Researcher: Which surface does this nanobody cover on its target, a bacterial quercetin dioxygenase-like cupin family protein?

The target sequence is: MPDLATALARTHTHETEKTDWGRLVWMVSGKLGNSTTMTLGRCYIEPGMENPRHYHPNCDEILHVLQGTIDHSFDDETVRMNAGDTISIPQGVFHNARNVGTDVAIFVISFSTPDRQVIGEN

The starting nanobody is: EVQLVESGGGLVQPGRSLTLSCAASGFTVSSYDLGWYRQAPGKQRELVAAIHDGGTKYADSVKGRFTISRDNAKNSIYLQMNSLRPEDTALYYCAAFVQGFTKENYWGQGTQVTVSS

The predicted pose of the binder on its target:
Amino acid sequence: MPDLATALARTHTHETEKTDWGRLVWMVSGKLGNSTTMTLGRCYIEPGMENPRHYHPNCDEILHVLQGTIDHSFDDETVRMNAGDTISIPQGVFHNARNVGTDVAIFVISFSTPDRQVIGEN
Amino acid sequence: EVQLVESGGGLVQPGRSLTLSCAASGFTVSSYDLGWYRQAPGKQRELVAAIHDGGTKYADSVKGRFTISRDNAKNSIYLQMNSLRPEDTALYYCAAFVQGFTKENYWGQGTQVTVSS
Repeated sequence: MPDLATALARTHTHETEKTDWGRLVWMVSGKLGNSTTMTLGRCYIEPGMENPRHYHPNCDEILHVLQGTIDHSFDDETVRMNAGDTISIPQGVFHNARNVGTDVAIFVISFSTPDRQVIGEN
Repeated sequence: EVQLVESGGGLVQPGRSLTLSCAASGFTVSSYDLGWYRQAPGKQRELVAAIHDGGTKYADSVKGRFTISRDNAKNSIYLQMNSLRPEDTALYYCAAFVQGFTKENYWGQGTQVTVSS
């Protein structure tokens, strides 16, 4: 049975996934045991770097920029996003983020599934 | 041991059809999202088709010509390729998608499709 102690995810319980371009920090997910319906994470992209283009076959995504400037692809289009900007990415849309600034780009990512799946363009 | 084994590639004339098969062992195809990728000489590997719960996805260049399917009883997936064109010439790979894009997919060895013009 969930209770407050189970529901609260303090920073030391987060799961970090290191990548060639930065890192992902998972705060809420099915794997972490603190949600049955959604996933919440934070993404860090180093200056000049980008994550690979991909889509999610099982969920929508909401991405909110906390710091920096990214060029975010959305199928065949690209949009520049600054801190405070938000994008809603439907299931099945190819997307990625490229950090076009000089500091690390940081954004919150939310998914309508406890078990986010990823299918890469390449 | 997880294995994906492709078959059905070959040399075909433009406009003809070919069916690729991918037999899986060491896991159950119903438990994974699966797909076909292709890589032409000098080009980056690209997704051709994927099958997952809730549907399928196709590259724009193959929509209406290619169909991905899954047979759980045979633990296999297929790619039906109709109206083949010279630009479909590539090494075709079967893939099983593991969670997260930083995780390694399982890959087959590939089967060559050559469409001569």

Modeller: Mostly loops. The binder's framework residues Y37, Q44, R45 and L47 lie along the target's tail, I119 to N122, while CDR2 meets a patch around target Y55. Numbering is sequential along each chain, with no antibody scheme. All structures and binding effects here are computed, and only experiments could confirm them.

Researcher: Call the best design at each stage the parent. What do the binder mutations H52->W and T102->H do?

Modeller: H52, in CDR2, hydrogen-bonds to target Y55 and rests against target P57 and I119. T102, in CDR3, touches target E17. The mutant is predicted to bind far more weakly and has no reliable pose. Tryptophan may be unable to reproduce histidine's compact polar fit, though either mutation could be responsible.

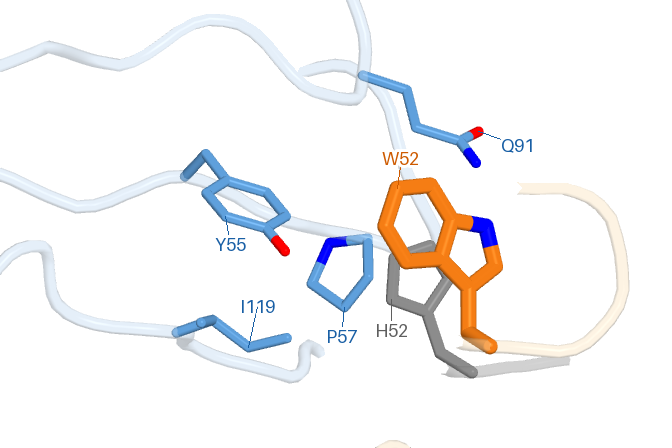
H52->W near target Y55, P57 and I119, with the old side chain gray, the new one orange and target residues blue. Dashes in these pictures mark polar contacts in a single prediction; only those that persist from model to model count as bonds in the text.

Researcher: What about F101->I with T102->Y?

Modeller: In this parent, CDR3's F101 has no consistent partner, and T102 lies against target E17. The pair is far inferior by the score. No dependable pose emerges, and the old contacts do not explain so large a loss.

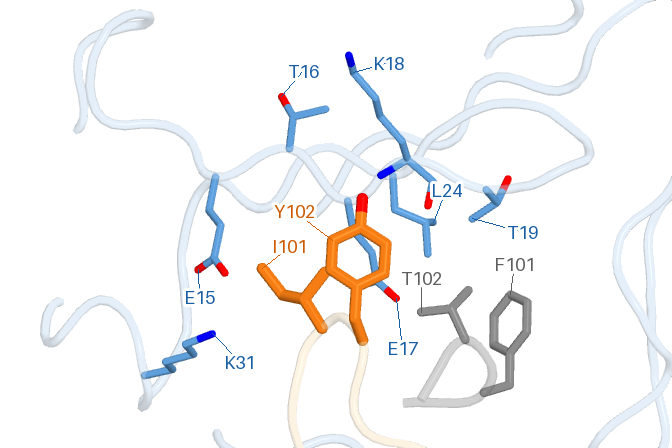
F101->I and T102->Y, overlaid on the parent's pose near target E15, E17 and K31.

Researcher: And K57->V with F101->Y?

Modeller: K57, in CDR2, lies along target Y55 and F94 and hydrogen-bonds to the backbone of target G92, while F101 lacks a steady contact. The change is predicted to be very harmful, leaving the binder's placement uncertain. Valine has neither lysine's reach nor its amino group, which plausibly contributes.

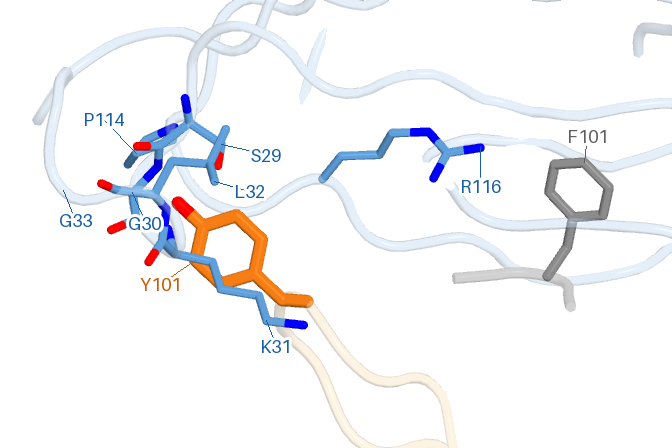
F101->Y, overlaid on the parent's pose near target S29, K31 and R116.

Researcher: How does H52->L with Q99->H fare?

Modeller: H52 supplies the hydrogen bond to target Y55, whereas Q99, in CDR3, only grazes target D115 and R116. Much weaker binding is predicted, with no convincing arrangement of the complex. Leucine's side chain cannot hydrogen-bond, so hydrophobic bulk alone may be insufficient at 52.

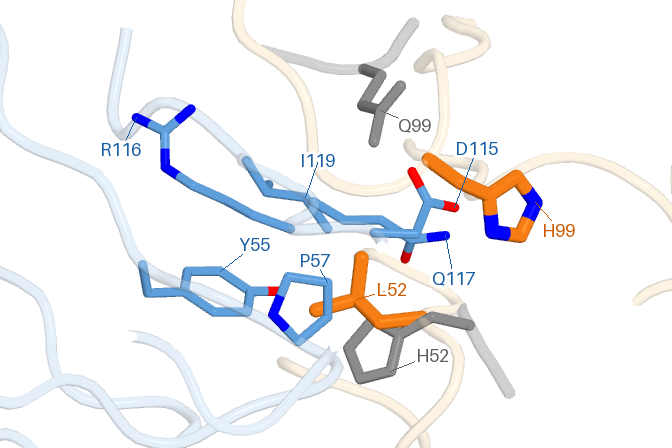
H52->L and Q99->H, overlaid on the parent's pose near target Y55, P57, D115 and R116.

Researcher: What happens with A50->Y and K57->I, both in CDR2?

Modeller: A50 sits against target I119, and K57 spans target Y55, F94 and G92. This mutant is far inferior by the score and cannot be placed reliably. Tyrosine may crowd a space that suits a methyl group, while isoleucine cannot make lysine's hydrogen bond.

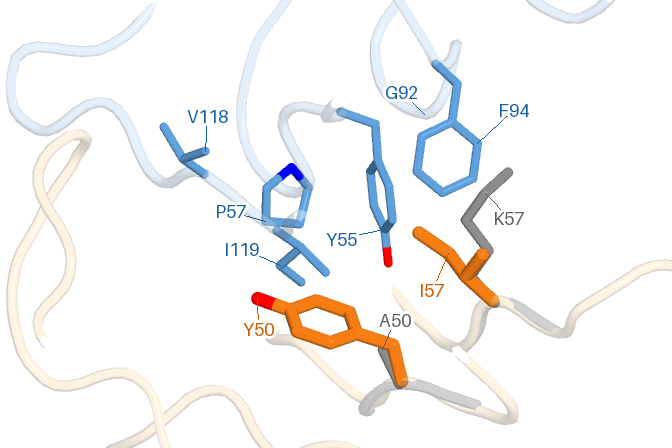
A50->Y and K57->I, overlaid on the parent's pose near target Y55, G92, F94 and I119.

Researcher: And D53->E with K57->H?

Modeller: D53, also in CDR2, just brushes target P57, while K57 covers the rings of target Y55 and F94. The pair is predicted to be very harmful, and its pose is unresolved. Histidine can hydrogen-bond, but it may be too short to reach target G92 as lysine does.

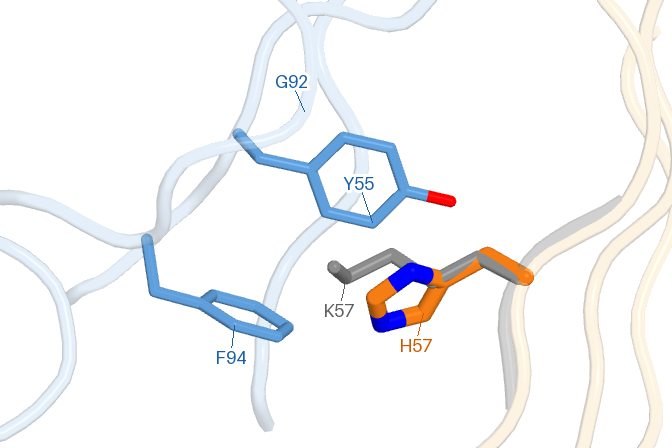
K57->H, overlaid on the parent's pose near target Y55, G92 and F94.

Researcher: What do two aspartates do, H52->D and Q99->D?

Modeller: H52 contacts target Y55, P57 and I119, and Q99 skims target D115 and R116. The mutant is predicted to bind much more weakly, without a trustworthy pose. One aspartate might strand a charge against nonpolar side chains, and the other might be repelled by target D115.

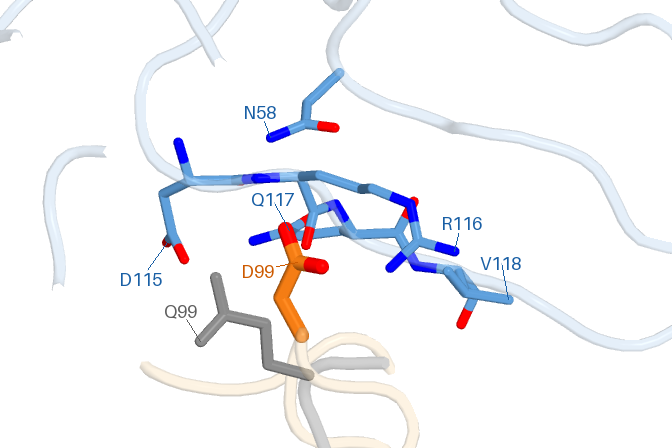
Q99->D, overlaid on the parent's pose near target D115, R116 and Q117.

Researcher: How about L34->M with Q99->P?

Modeller: L34, in CDR1, has no steady target contact, and Q99 has only its light touch on target D115 and R116. Together the mutations are predicted to be helpful, and this mutant becomes the parent. M34 still has no partner, and P99 grazes target D115 and Q117, so their contacts do not explain the gain. Proline restricts the backbone and might favor a useful CDR3 shape.

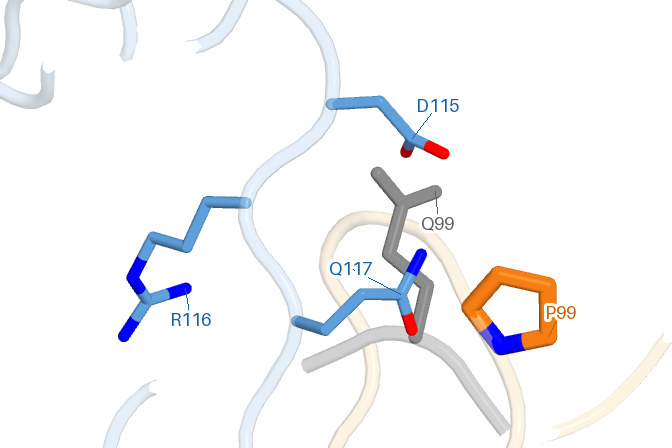
Q99->P beside target D115, R116 and Q117.

Researcher: On that parent, what do K57->A and V98->Y do?

Modeller: K57 still meets target Y55, F94 and G92, while V98, in CDR3, makes no consistent contact. The result is far inferior by the score, with no settled pose. Alanine would give up most of lysine's packing and its hydrogen bond, although the added tyrosine could also disturb CDR3.

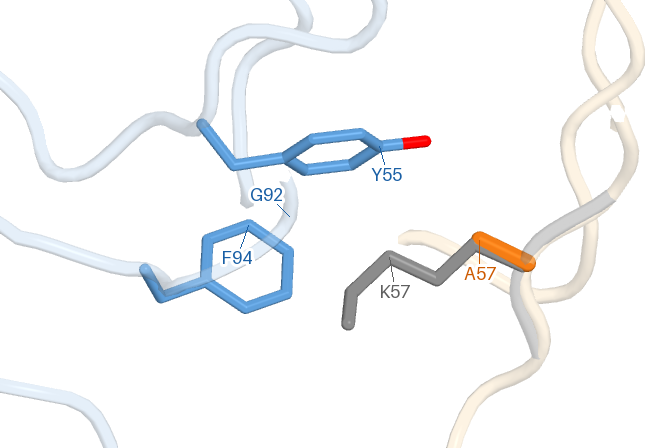
K57->A, overlaid on the parent's pose near target Y55, G92 and F94.

Researcher: And H52->L with F101->Y?

Modeller: H52 hydrogen-bonds to target Y55 and leans on it and target P57. In this parent, F101 rests on target E15, W26, S29 and K31. Binding is predicted to be far weaker, and the new contacts cannot be read reliably. Both mutants with leucine at 52 fare badly, but so do both with tyrosine at 101, so the blame stays unassigned.

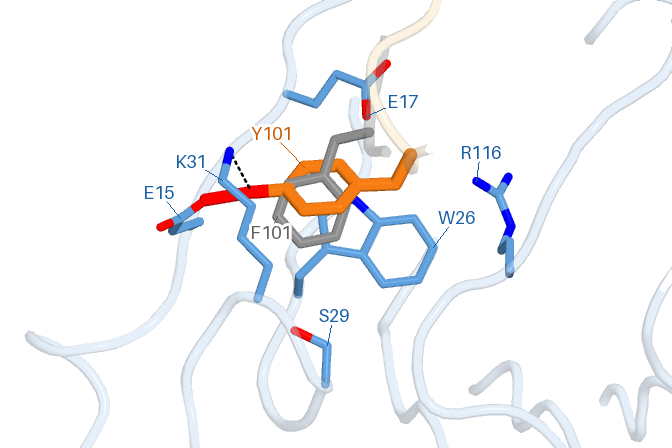
F101->Y near target E15, W26, S29 and K31.

Researcher: What about K57->F with F101->R?

Modeller: K57 occupies the target's Y55 patch, and F101 the patch around target E15 and K31. The mutant is predicted to bind more weakly. F57 keeps the packing against target Y55 and F94 but loses the bond to target G92. R101 forms a salt bridge with target E15, yet approaches the positive target K31. Elsewhere, binder G100 gains a backbone hydrogen bond with target R116, and binder K103 leaves target V118. The lost contacts and new repulsion may outweigh the gains.

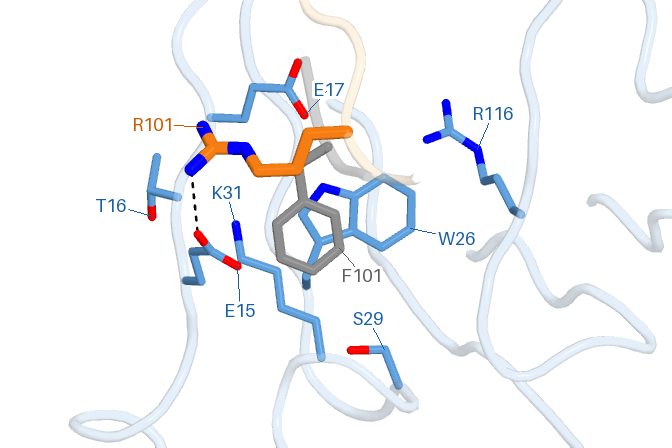
F101->R near target E15, W26, K31 and R116.

Researcher: How does D33->Y with K57->V compare?

Modeller: D33, in CDR1, lightly touches target P57, Q117 and I119, and K57 reaches across target Y55 and F94 to G92. This combination is predicted to be very harmful and gives no credible pose. Valine again removes lysine's hydrogen bond, and tyrosine may be too large at 33.

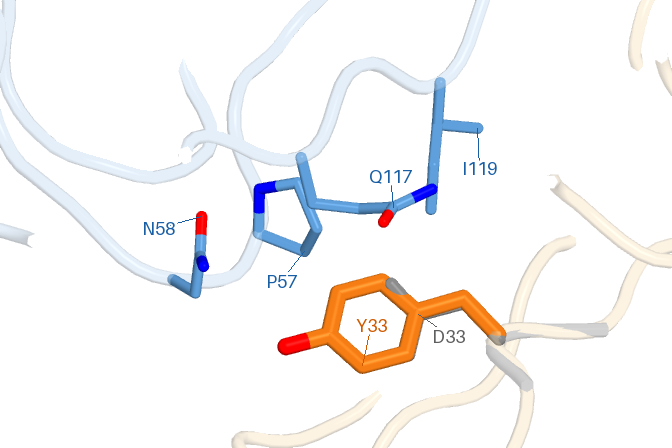
D33->Y near target P57, Q117 and I119.

Researcher: What do T102->H and E104->D do in CDR3?

Modeller: Neither old residue has a steady target contact in this parent. The mutant is superior by the score, and both mutations are carried forward. H102 hydrogen-bonds to target E15 and the backbone of target T16, and lies against target E17. D104 has no partner, while binder K103 loses both its packing against target V118 and its proximity to the like-charged target R116.

Histidine's hydrogen-bonding ring plausibly suits this acidic stretch, though its effect is not isolated. The result also casts suspicion on H52->W in the first mutant, which shares T102->H on a different parent.

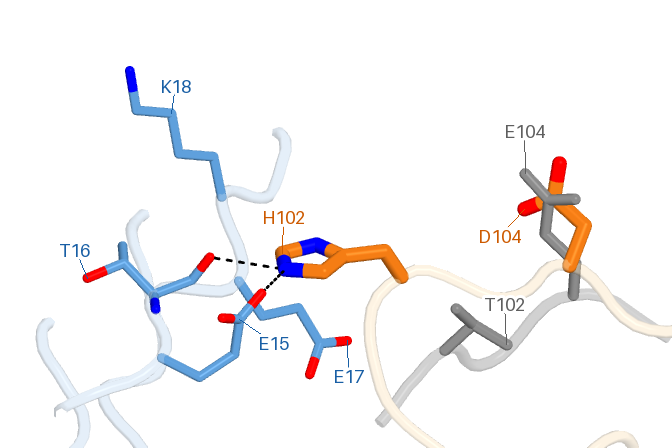
T102->H and E104->D with target E15, T16 and E17.

Researcher: And F97->W with P99->Q?

Modeller: F97, in CDR3, presses against target I119, and P99 brushes target D115 and Q117. Much weaker binding is predicted. W97 still meets target I119, as binder D33 now does, but Q99 has no stable contact, and binder H102 loses its hold on target T16 and E17. The larger ring, the loss of proline's rigidity, or both may unsettle CDR3.

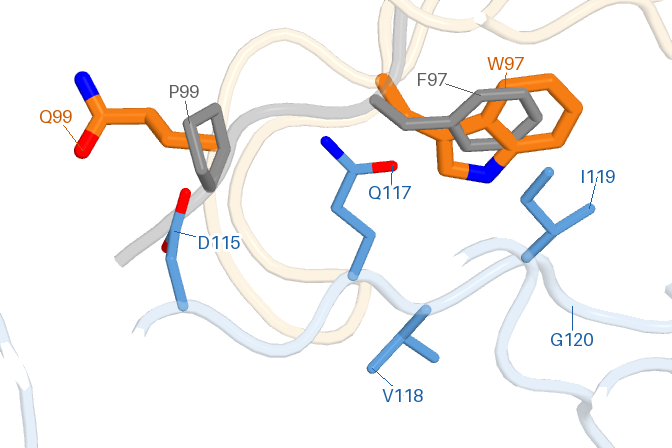
F97->W and P99->Q near target D115, Q117 and I119.

Researcher: What happens with D33->A and V98->G?

Modeller: D33 only skims target P57, Q117 and I119, and V98 has no regular partner. This mutant is predicted to bind more tightly and becomes the parent. A33 grazes target Q117 and I119, and G98 grazes target V118, but the pose shifts. Binder P99 gains a backbone hydrogen bond to target R116, and binder F101 moves from target E15, W26 and K31 onto target P52 and H54. Removing a charge near the hydrophobic target I119 and freeing the backbone at 98 may let CDR3 settle differently.

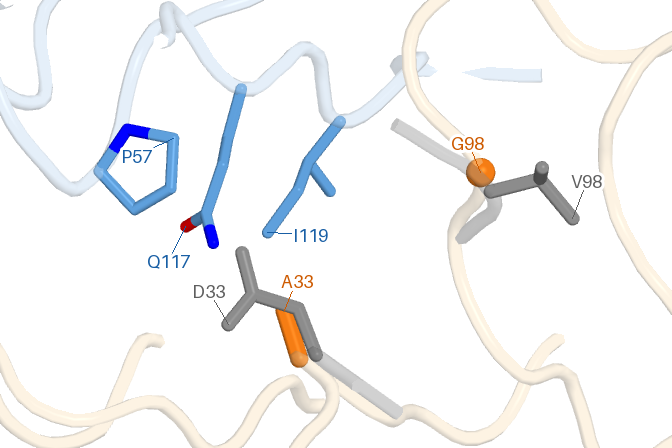
D33->A and V98->G near target P57, Q117 and I119.

Researcher: How about F97->M with G98->R?

Modeller: F97 sits on target I119, and G98 just reaches target V118. The pair is inferior by the score. M97 keeps the contact with target I119, joined by binder A33, but R98 finds no steady partner. Binder P99 loses its bond to target R116 and binder F101 leaves target P52, although binder D104 is no longer close to the like-charged target E17. Replacing glycine may undo the loop's fit, and methionine could contribute too.

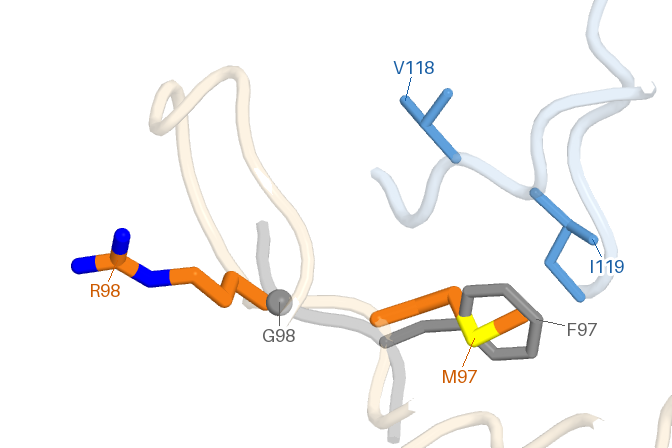
F97->M and G98->R near target V118 and I119.

Researcher: Which design is best overall?

Modeller: The one carrying D33->A, L34->M, V98->G, Q99->P, T102->H and E104->D. It is far superior to the start by the score, and its interface is predicted with moderate confidence.

Its sequence is: EVQLVESGGGLVQPGRSLTLSCAASGFTVSSYAMGWYRQAPGKQRELVAAIHDGGTKYADSVKGRFTISRDNAKNSIYLQMNSLRPEDTALYYCAAFGPGFHKDNYWGQGTQVTVSS

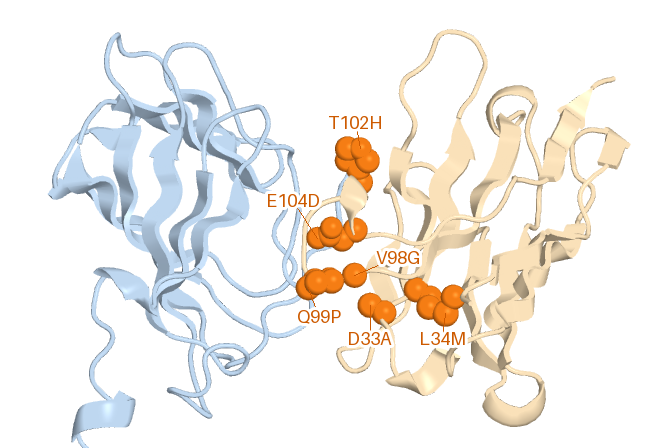
The whole final complex, with the target pale blue, the binder pale orange and the side chains that differ from the start as orange spheres.

Researcher: What does this target want from a binder?

Modeller: The predictions favor holding the target's tail with binder Y37, Q44, R45 and L47, none of which is varied here, and surrounding target I119 with L47, a small A50 and F97. At target Y55 they favor side chains that both pack and hydrogen-bond: a compact histidine at binder 52 and a long lysine at 57. Every mutant replacing either fares worse, though always alongside a second mutation.

They also favor a small, neutral residue at binder 33, glycine and proline at 98 and 99, and phenylalanine at 101 against target P52, H54 and V118. Support for binder H102 and D104 is less clear, since histidine's contacts do not persist in the final pose and D104 sits near the acidic target E17. The predictions argue against bulky residues at binder 33, 50 and 98, replacing F97, and giving up the hydrogen bonds to target Y55 and G92.